Interviewer: The target is a putative CTAG/Pcc1 family protein from Mesangiospermae.

Target sequence: MAAMASDKAAGQTQWEFSCDLEVDYESEEIASIVYTTLAVDKELQPDKVKRLMSVSNGKLSVHFEAVEARFLRASYSAFVDVLTLATKTVEEFGKGMEL

Starting nanobody sequence: DVQLVESGGGLVQAGGSLRLSCAASGFTDSTANMYWGRQAPGKGREWVSGINGHVNARAYASSVKGRFTISRDNAKNTLYLQMNNLKPEDTALYYCAREEYGYYGEVYDYWGQGTQVTVSS

Modelled complex:
């Protein structure tokens, strides 16, 4: 259906809420591994939240857009939890790979 | 007994700067996710900036990116928001919030009372 649900009146056709997150790993390799790990996660509600990730200069950058503020906050919080786990995992394996 | 107390608000001219503080007490996890929100008169609450202490992740709403800097002093259990190049549209009640976990695994947001920031043109 080209239109949103019939109850999606004005204000539901734009991604009005956005934020940007950045993590400086000071390592392009680590940032890329974390990016790759997180890129396999599918957005569960792609009609409500959009997430764009990139790696540059040893930093992971993420842009979030959402149709409502509550979805933006929920997506950001859930992402940070997964990001924390992925980062700790990569750092632990990095210790074992150093030599 | 958990508390979040914001301070540092005030009246400032456009282009000016303020530094907000949020003193947290009674929480057991000094590395929990924290964030700043704001509410302008007649408008809904807007998420402004967040921080995670574990991975040093910092996030900013697009409207404040490049002007605001979030930081955290874990030893003092205090969250900061450095606000530069303030604009009249930044006028709002600024509040900090912290995620906490209940006994049954539920997640709560704890909110402070807020500190008023007024930017005059």
């Amino acid at each position: 259906m080209a239109a949103m649900a019939s109850d999606k009146a004005a204000g539901q056709t734009q991604w009005e809420f956005s934020c940007d997150l950045e993590v400086d790993y000071e390592s392009e390799e680590i940032a890329s591994i974390v990016y790759t790990t997180l890129a396999v996660d599918k957005e569960l509600q792609p009609d409500k939240v959009k997430r764009l990730m990139s790696v540059s200069n040893g930093k992971l950058s993420v842009h979030f857009e959402a149709v409502e503020a509550r979805f933006l906050r929920a997506s950001y919080s859930a992402f940070v939890d997964v990001l924390t786990l992925a980062t700790k995992t990569v750092e632990e394996f990095g210790k074992g790979m150093e030599l | 007994d958990v508390q979040l107390v914001e301070s540092g608000g005030g009246l400032v001219q456009a282009g000016g700067s303020l530094r907000l503080s949020c003193a947290a007490s009674g929480f057991t996890d000094s590395t929990a996710n924290m964030y700043w929100g704001r509410q302008a008169p007649g408008k809904g609450r807007e998420w402004v900036s967040g921080i995670n202490g574990h991975v040093n992740a910092r996030a900013y709403a697009s409207s404040v990116k490049g002007r605001f800097t979030i930081s955290r002093d874990n030893a003092k259990n205090t969250l900061y928001l450095q606000m530069n190049n303030l604009k009249p549209e930044d006028t709002a009640l600024y509040y900090c919030a912290r995620e906490e976990y209940g006994y049954y695994g539920e997640v709560y947001d704890y909110w402070g009372q807020g500190t008023q920031v007024t930017v005059s043109s």

Designer: Every structure and binding effect described here is a computed prediction, not a measurement.

Interviewer: With each chain numbered sequentially, the first mutant is N52Y, in the binder's CDR2. What happens?

Designer: Asn52 rests against the target's helix residue Val80, and replacing it is predicted to be tolerated, without a gain. Tyrosine adds contact with target Tyr76, but binder Ala59 loses its own, and binder Val55 trades target Thr84 for Val23. These shifts may cancel out. The starting design remains the parent, the best so far, on which the next mutant is built.

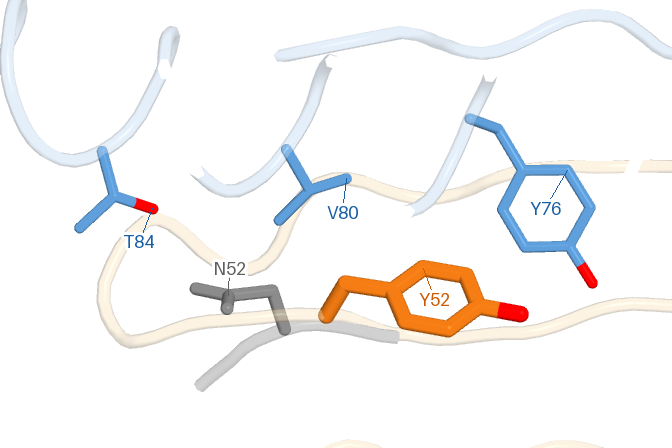
N52Y beside target Tyr76, Val80 and Thr84, with the old side chain gray, the new one orange and target residues blue. These views use one predicted model apiece and draw its polar contacts as dashes; a bond that most other predictions lack is treated as absent in the text.

Interviewer: What about E99Q, in CDR3?

Designer: Binder Glu99 forms a hydrogen bond with target Ser77. Predicted affinity is about the same with glutamine, so the parent stays. The amide keeps that bond, which suggests it does not need a negative charge.

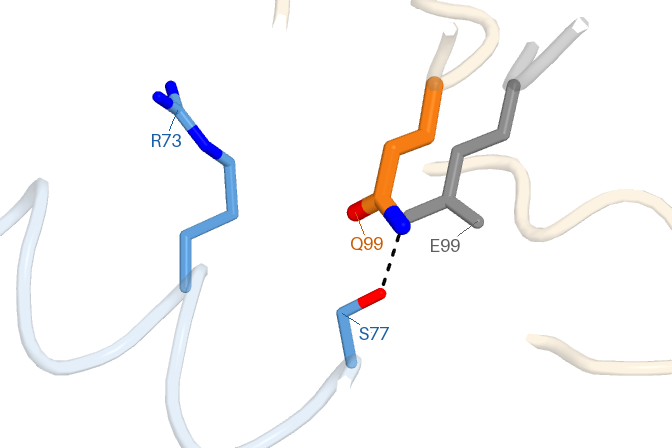
E99Q with target Arg73 and Ser77.

Interviewer: And R58K, in CDR2?

Designer: Binder Arg58 pairs backbone to backbone with Glu22 on a target strand. The mutant comes out level in the prediction and is not kept. Lysine makes the same main-chain hydrogen bond and preserves the positive charge, so the target probably sees little difference.

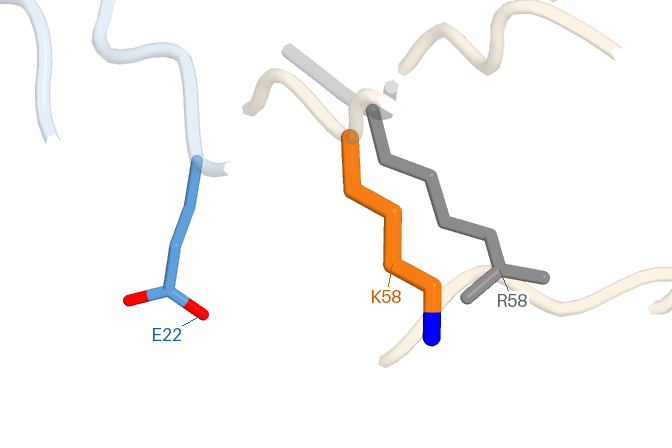
R58K next to target Glu22.

Interviewer: How does V107R fare?

Designer: Val107, in the binder's CDR3, has no lasting contact with the target. Predicted affinity rises, and this mutant becomes the parent. Arginine forms a salt bridge with target Asp81, so the gain likely comes from a long, positive side chain reaching an acid on the helix that valine cannot engage.

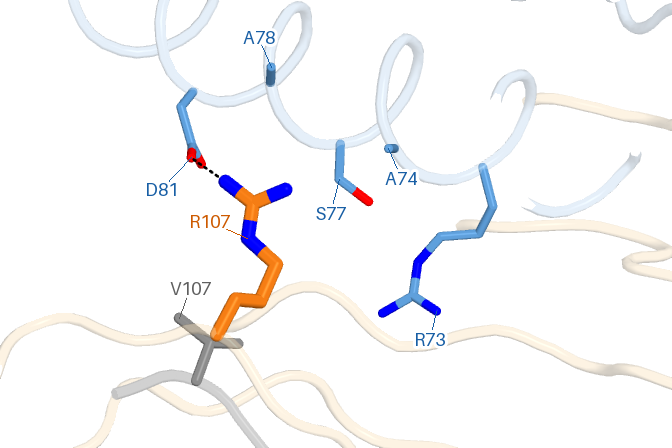
V107R among target Arg73, Ser77 and Asp81.

Interviewer: What does V55Y do in CDR2?

Designer: In this parent, binder Val55 lies against target Leu83, Thr84 and Thr87. The replacement is expected to hurt and is dropped. Tyrosine touches both threonines and target Lys88, hydrogen bonding to the lysine's backbone, but gives up Leu83. That lost hydrophobic contact may outweigh the new bond in this setting.

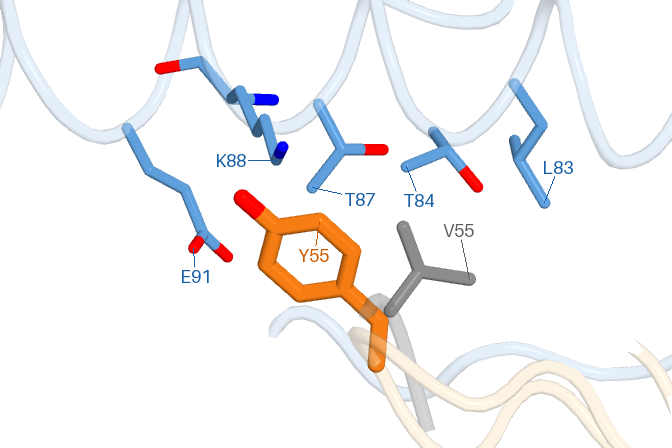
V55Y with target Leu83, Thr84, Thr87, Lys88 and Glu91.

Interviewer: What happens with D109W, in CDR3?

Designer: Binder Asp109 makes a salt bridge with target Arg73. Tryptophan is predicted to be severely damaging, so aspartate stays. The mutant has no reliable placement on the target, leaving no new contacts to interpret. Lost charge or added bulk could be responsible.

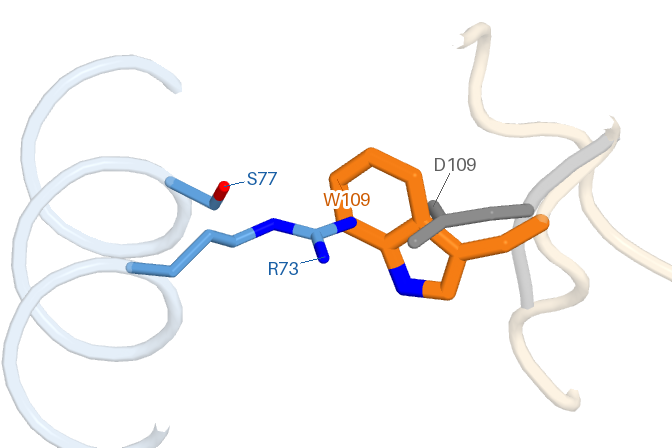
D109W laid onto the parent's pose, near target Arg73 and Ser77.

Interviewer: And D109I at the same position?

Designer: This replaces the same partner of target Arg73, and predicted affinity is far lower than the parent's. Again the complex cannot be modelled with confidence. Isoleucine is much smaller than tryptophan, so the missing carboxylate looks like the common cause.

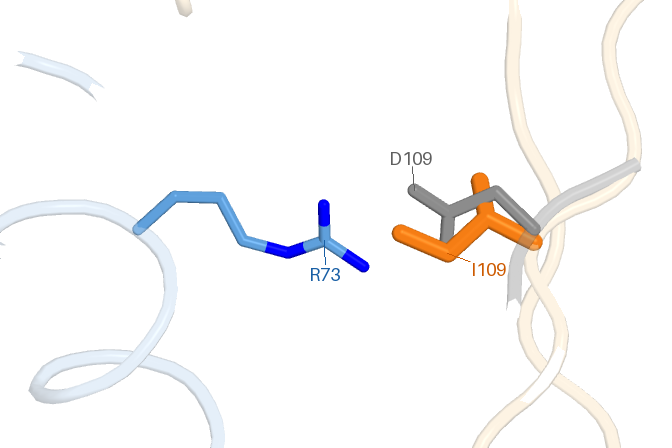
D109I superimposed on the parent's pose, beside target Arg73.

Interviewer: How about A59K, in CDR2?

Designer: Binder Ala59 nestles against Leu21 on a target strand and Tyr76 on a target helix. The mutant comes out far behind in the prediction and is discarded. No dependable binding arrangement emerges. A long, charged side chain probably cannot fit the snug, hydrophobic space that holds a methyl group.

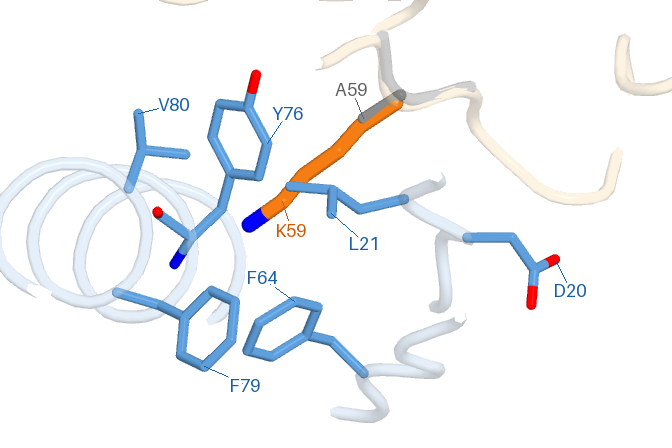
A59K laid onto the parent's pose, among target Leu21, Phe64, Tyr76 and Phe79.

Interviewer: What does E99T change?

Designer: It replaces the binder glutamate that bonds to target Ser77. Predicted affinity falls, and the parent stands. Threonine makes no consistent target contact, and binder Ala57 slips off target Leu21. Since glutamine is tolerated here, threonine's problem is more likely short reach than missing charge.

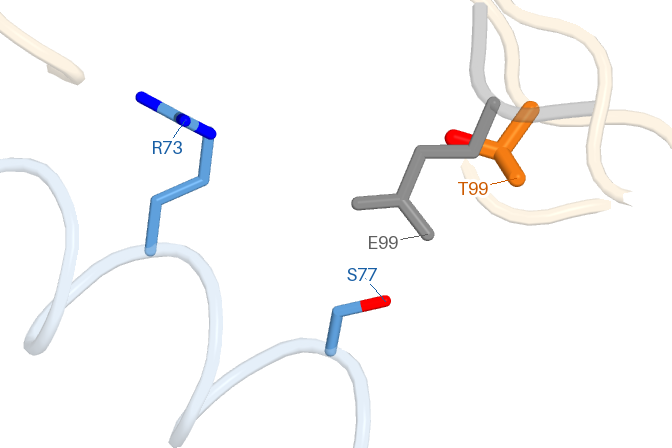
E99T with target Arg73 and Ser77.

Interviewer: Where does R58Y land?

Designer: Binder Arg58 holds target Glu22 through the main chain. Tyrosine is predicted to be damaging and is not carried forward. The backbone bond survives, so the contacts do not explain the result. Arginine and lysine share a positive charge that may suit the acidic Glu22, but that is conjecture.

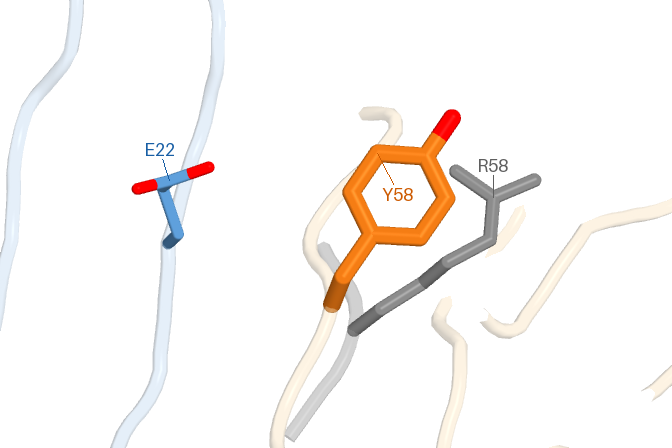
R58Y next to target Glu22.

Interviewer: What about N52D?

Designer: Binder Asn52 sits against target Val80. This replacement is predicted to be advantageous and joins V107R in the parent. Aspartate, nearly identical in shape, still touches Val80, while binder Val55 loses contact with target Thr84. No new contact accounts for the gain, though the added charge might subtly alter how the loop sits.

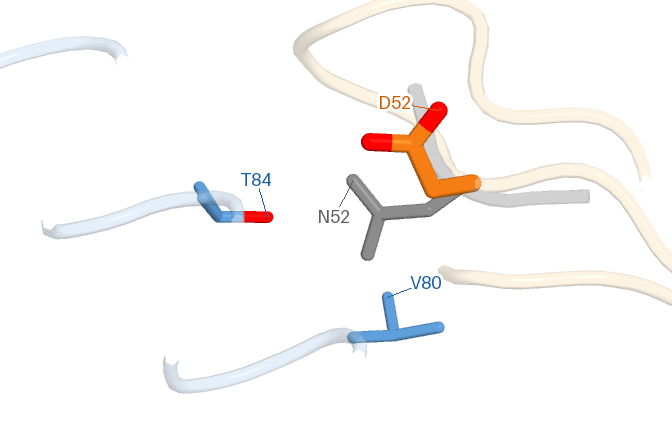
N52D beside target Val80 and Thr84.

Interviewer: What comes of A59Y?

Designer: Binder Ala59 is still tucked against target Leu21 and Tyr76. Predicted affinity falls sharply, so alanine stays. Tyrosine keeps both contacts and also reaches target Cys19, but the binder's framework residue Trp47 loses its own contact with that cysteine. Together with the lysine result, this suggests that there is little spare room here, and that a large side chain disturbs the packing around it.

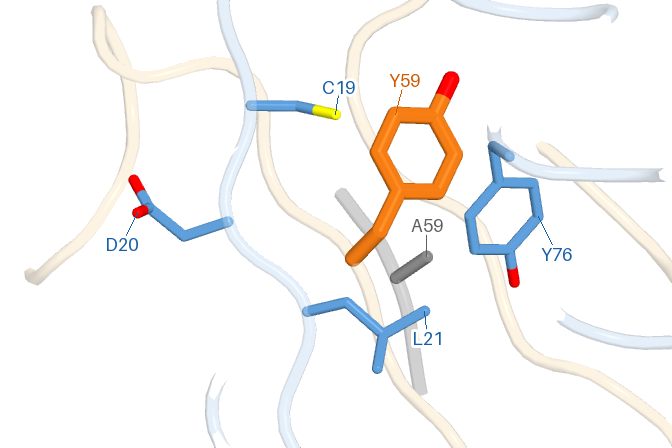
A59Y among target Cys19, Asp20, Leu21 and Tyr76.

Interviewer: How does V55Y fare on this parent?

Designer: Binder Val55 now touches target Leu83 and Thr87. The mutant comes out ahead in the prediction and becomes the parent. Tyrosine lies along target Thr84, Thr87, Lys88 and Glu91, hydrogen bonding to Glu91 and the Lys88 backbone. Elsewhere, binder Tyr101 gains a hydrogen bond to target Asp81, and binder Ala57 moves from target Leu21 to Val23.

The same replacement is expected to hurt on the earlier parent, which differs only at binder position 52. Asp52 may let the loop settle so that the ring reaches Glu91, repaying the loss of Leu83. A replacement's value can depend on its neighbours.

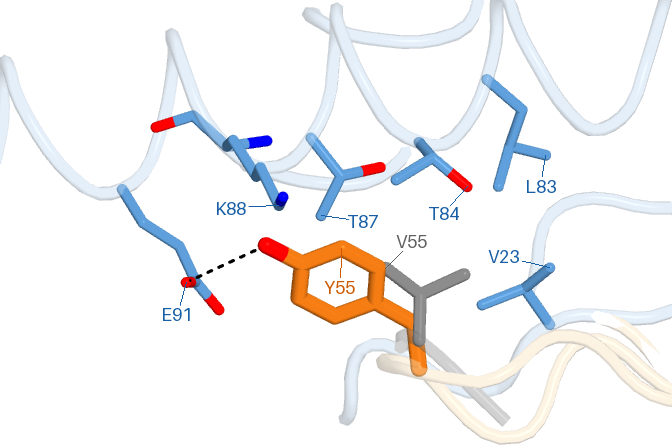
V55Y with target Val23, Leu83, Thr84, Thr87, Lys88 and Glu91.

Interviewer: What does N33W do in CDR1?

Designer: In this parent, binder Asn33 forms a hydrogen bond with target Asp81. The replacement is expected to hurt and is set aside. Tryptophan loses that bond and leans on target Arg73 and Tyr76 instead, and the nanobody sits differently on the target. The large ring probably cannot be accommodated in the parent's arrangement, and its new contacts do not seem to make up for the disruption.

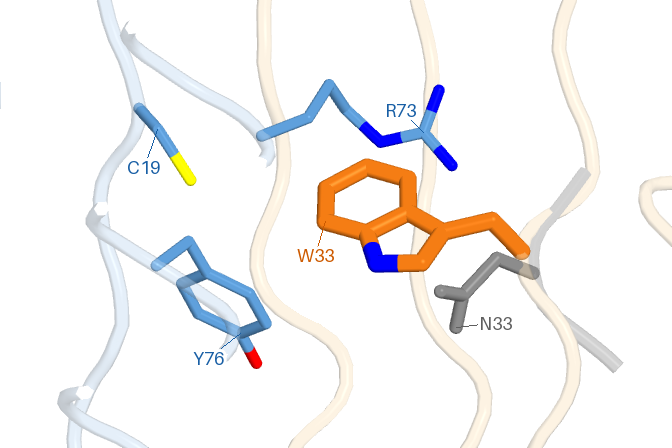
N33W near target Cys19, Arg73 and Tyr76, with the parent laid onto the mutant's pose.

Interviewer: And I51M, in CDR2?

Designer: Binder Ile51 only grazes target Tyr76. Methionine is predicted to be tolerated, and the parent is unchanged. The new side chain brushes Tyr76 just as lightly, while binder Ala57 loses contact with target Val23. One hydrophobic residue can apparently stand in for another at a position so marginal to the interface.

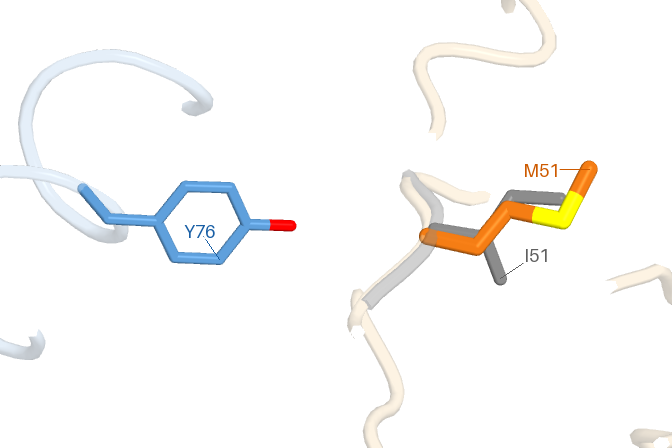
I51M beside target Tyr76.

Interviewer: How does R58K fare on this parent?

Designer: Binder Arg58 still pairs with the backbone of target Glu22. Predicted affinity is again about the same, so arginine stays. Lysine retains the main-chain bond, and its similar showing on two parents suggests that either long, positive side chain serves here.

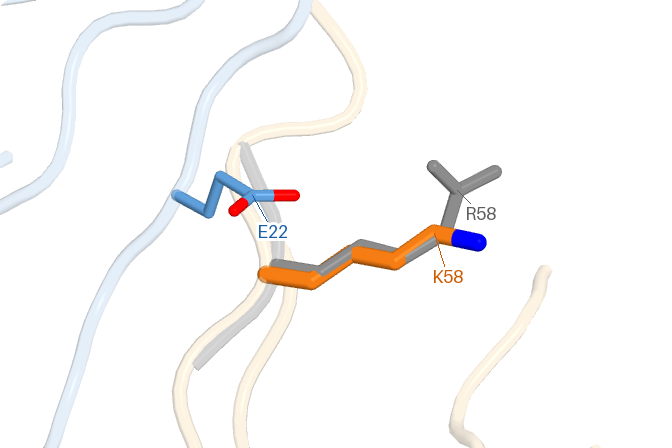
R58K alongside target Glu22.

Interviewer: What about D52E?

Designer: Binder Asp52 now makes only glancing contact with target Val80 and Thr84. The mutant comes out level in the prediction and is not adopted. The longer glutamate rests against Val80 and hydrogen bonds to Thr84. Binder His54 also gains a hydrogen bond to target Lys88, and binder Ala57 regains target Leu21. The added contacts bring no clear predicted benefit, perhaps because ordering a more flexible, charged side chain and stripping away its water costs about as much as they return.

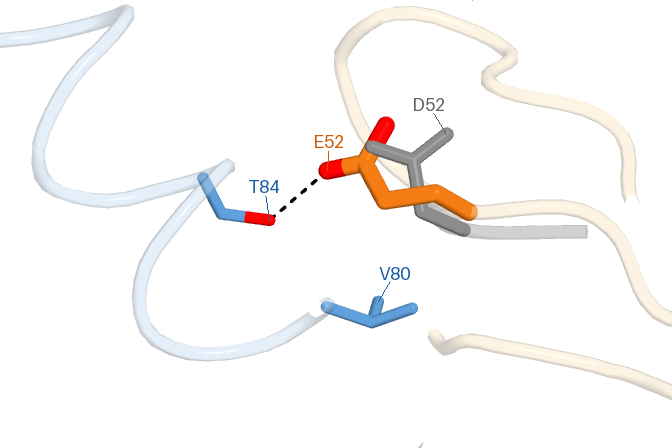
D52E with target Val80 and Thr84.

Interviewer: What happens with D109L?

Designer: Binder Asp109 still forms its salt bridge with target Arg73. Predicted affinity is far lower with leucine, and the parent stands. The modelled complex is too uncertain to show new contacts. Leucine is close to aspartate in shape but has no charge, which strengthens the inference that the carboxylate is what matters, although all the replacements at this position are hydrophobic.

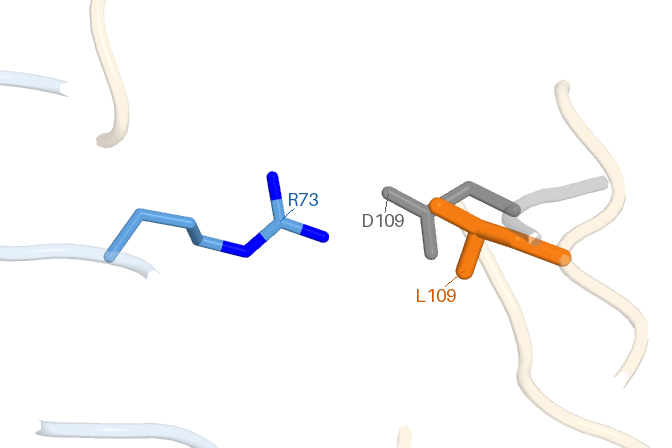
D109L laid onto the parent's pose, next to target Arg73.

Interviewer: Which design is the best overall?

Designer: The one carrying V107R, N52D and V55Y. It comes out far ahead of the starting design in the prediction, and its interface is modelled with confidence.

Final nanobody sequence: DVQLVESGGGLVQAGGSLRLSCAASGFTDSTANMYWGRQAPGKGREWVSGIDGHYNARAYASSVKGRFTISRDNAKNTLYLQMNNLKPEDTALYYCAREEYGYYGERYDYWGQGTQVTVSS

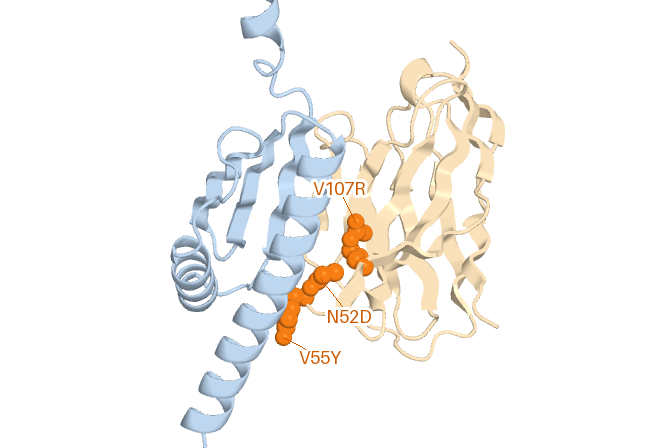
The whole final complex, with the target pale blue, the binder pale orange and the side chains changed by N52D, V55Y and V107R as orange spheres.

Interviewer: What does this target want from a binder?

Designer: The predictions favor a binder that holds both a strand edge and the neighbouring helical surface. Along the strand, binder Arg58, Tyr60 and Ser62 pair with the backbone of target Glu22, Asp20 and Ser18, and binder Lys65 adds a salt bridge to Asp20. Binder Trp47 and a small Ala59 span strand and helix, both touching target Tyr76. Position 58 does best with arginine or lysine.

On the helical surface, they favor an acid at binder position 109 to meet target Arg73, with the binder's aromatic Tyr35 and Trp47 against the same arginine. Position 99 suits a long polar side chain, glutamate or glutamine, while binder Asn33 and Tyr101 supply hydrogen bonds to target Asp81. Position 52 suits an acid, and with aspartate there, tyrosine is preferred at 55, where it joins binder His54 on target Thr84 and Lys88 and extends to Glu91.

Arginine is favored over valine at binder position 107, though its salt bridge to target Asp81 is absent from the final model. There it lies near target Arg73, and binder Glu99 lies near Asp81, so like charges sit close together in both places.

Above all, the predictions argue against a hydrophobic residue at 109 or a bulky one at 59. Threonine at 99, tyrosine at 58 and tryptophan at 33 carry smaller but clear predicted costs, and extra contacts alone are no assurance of higher predicted affinity.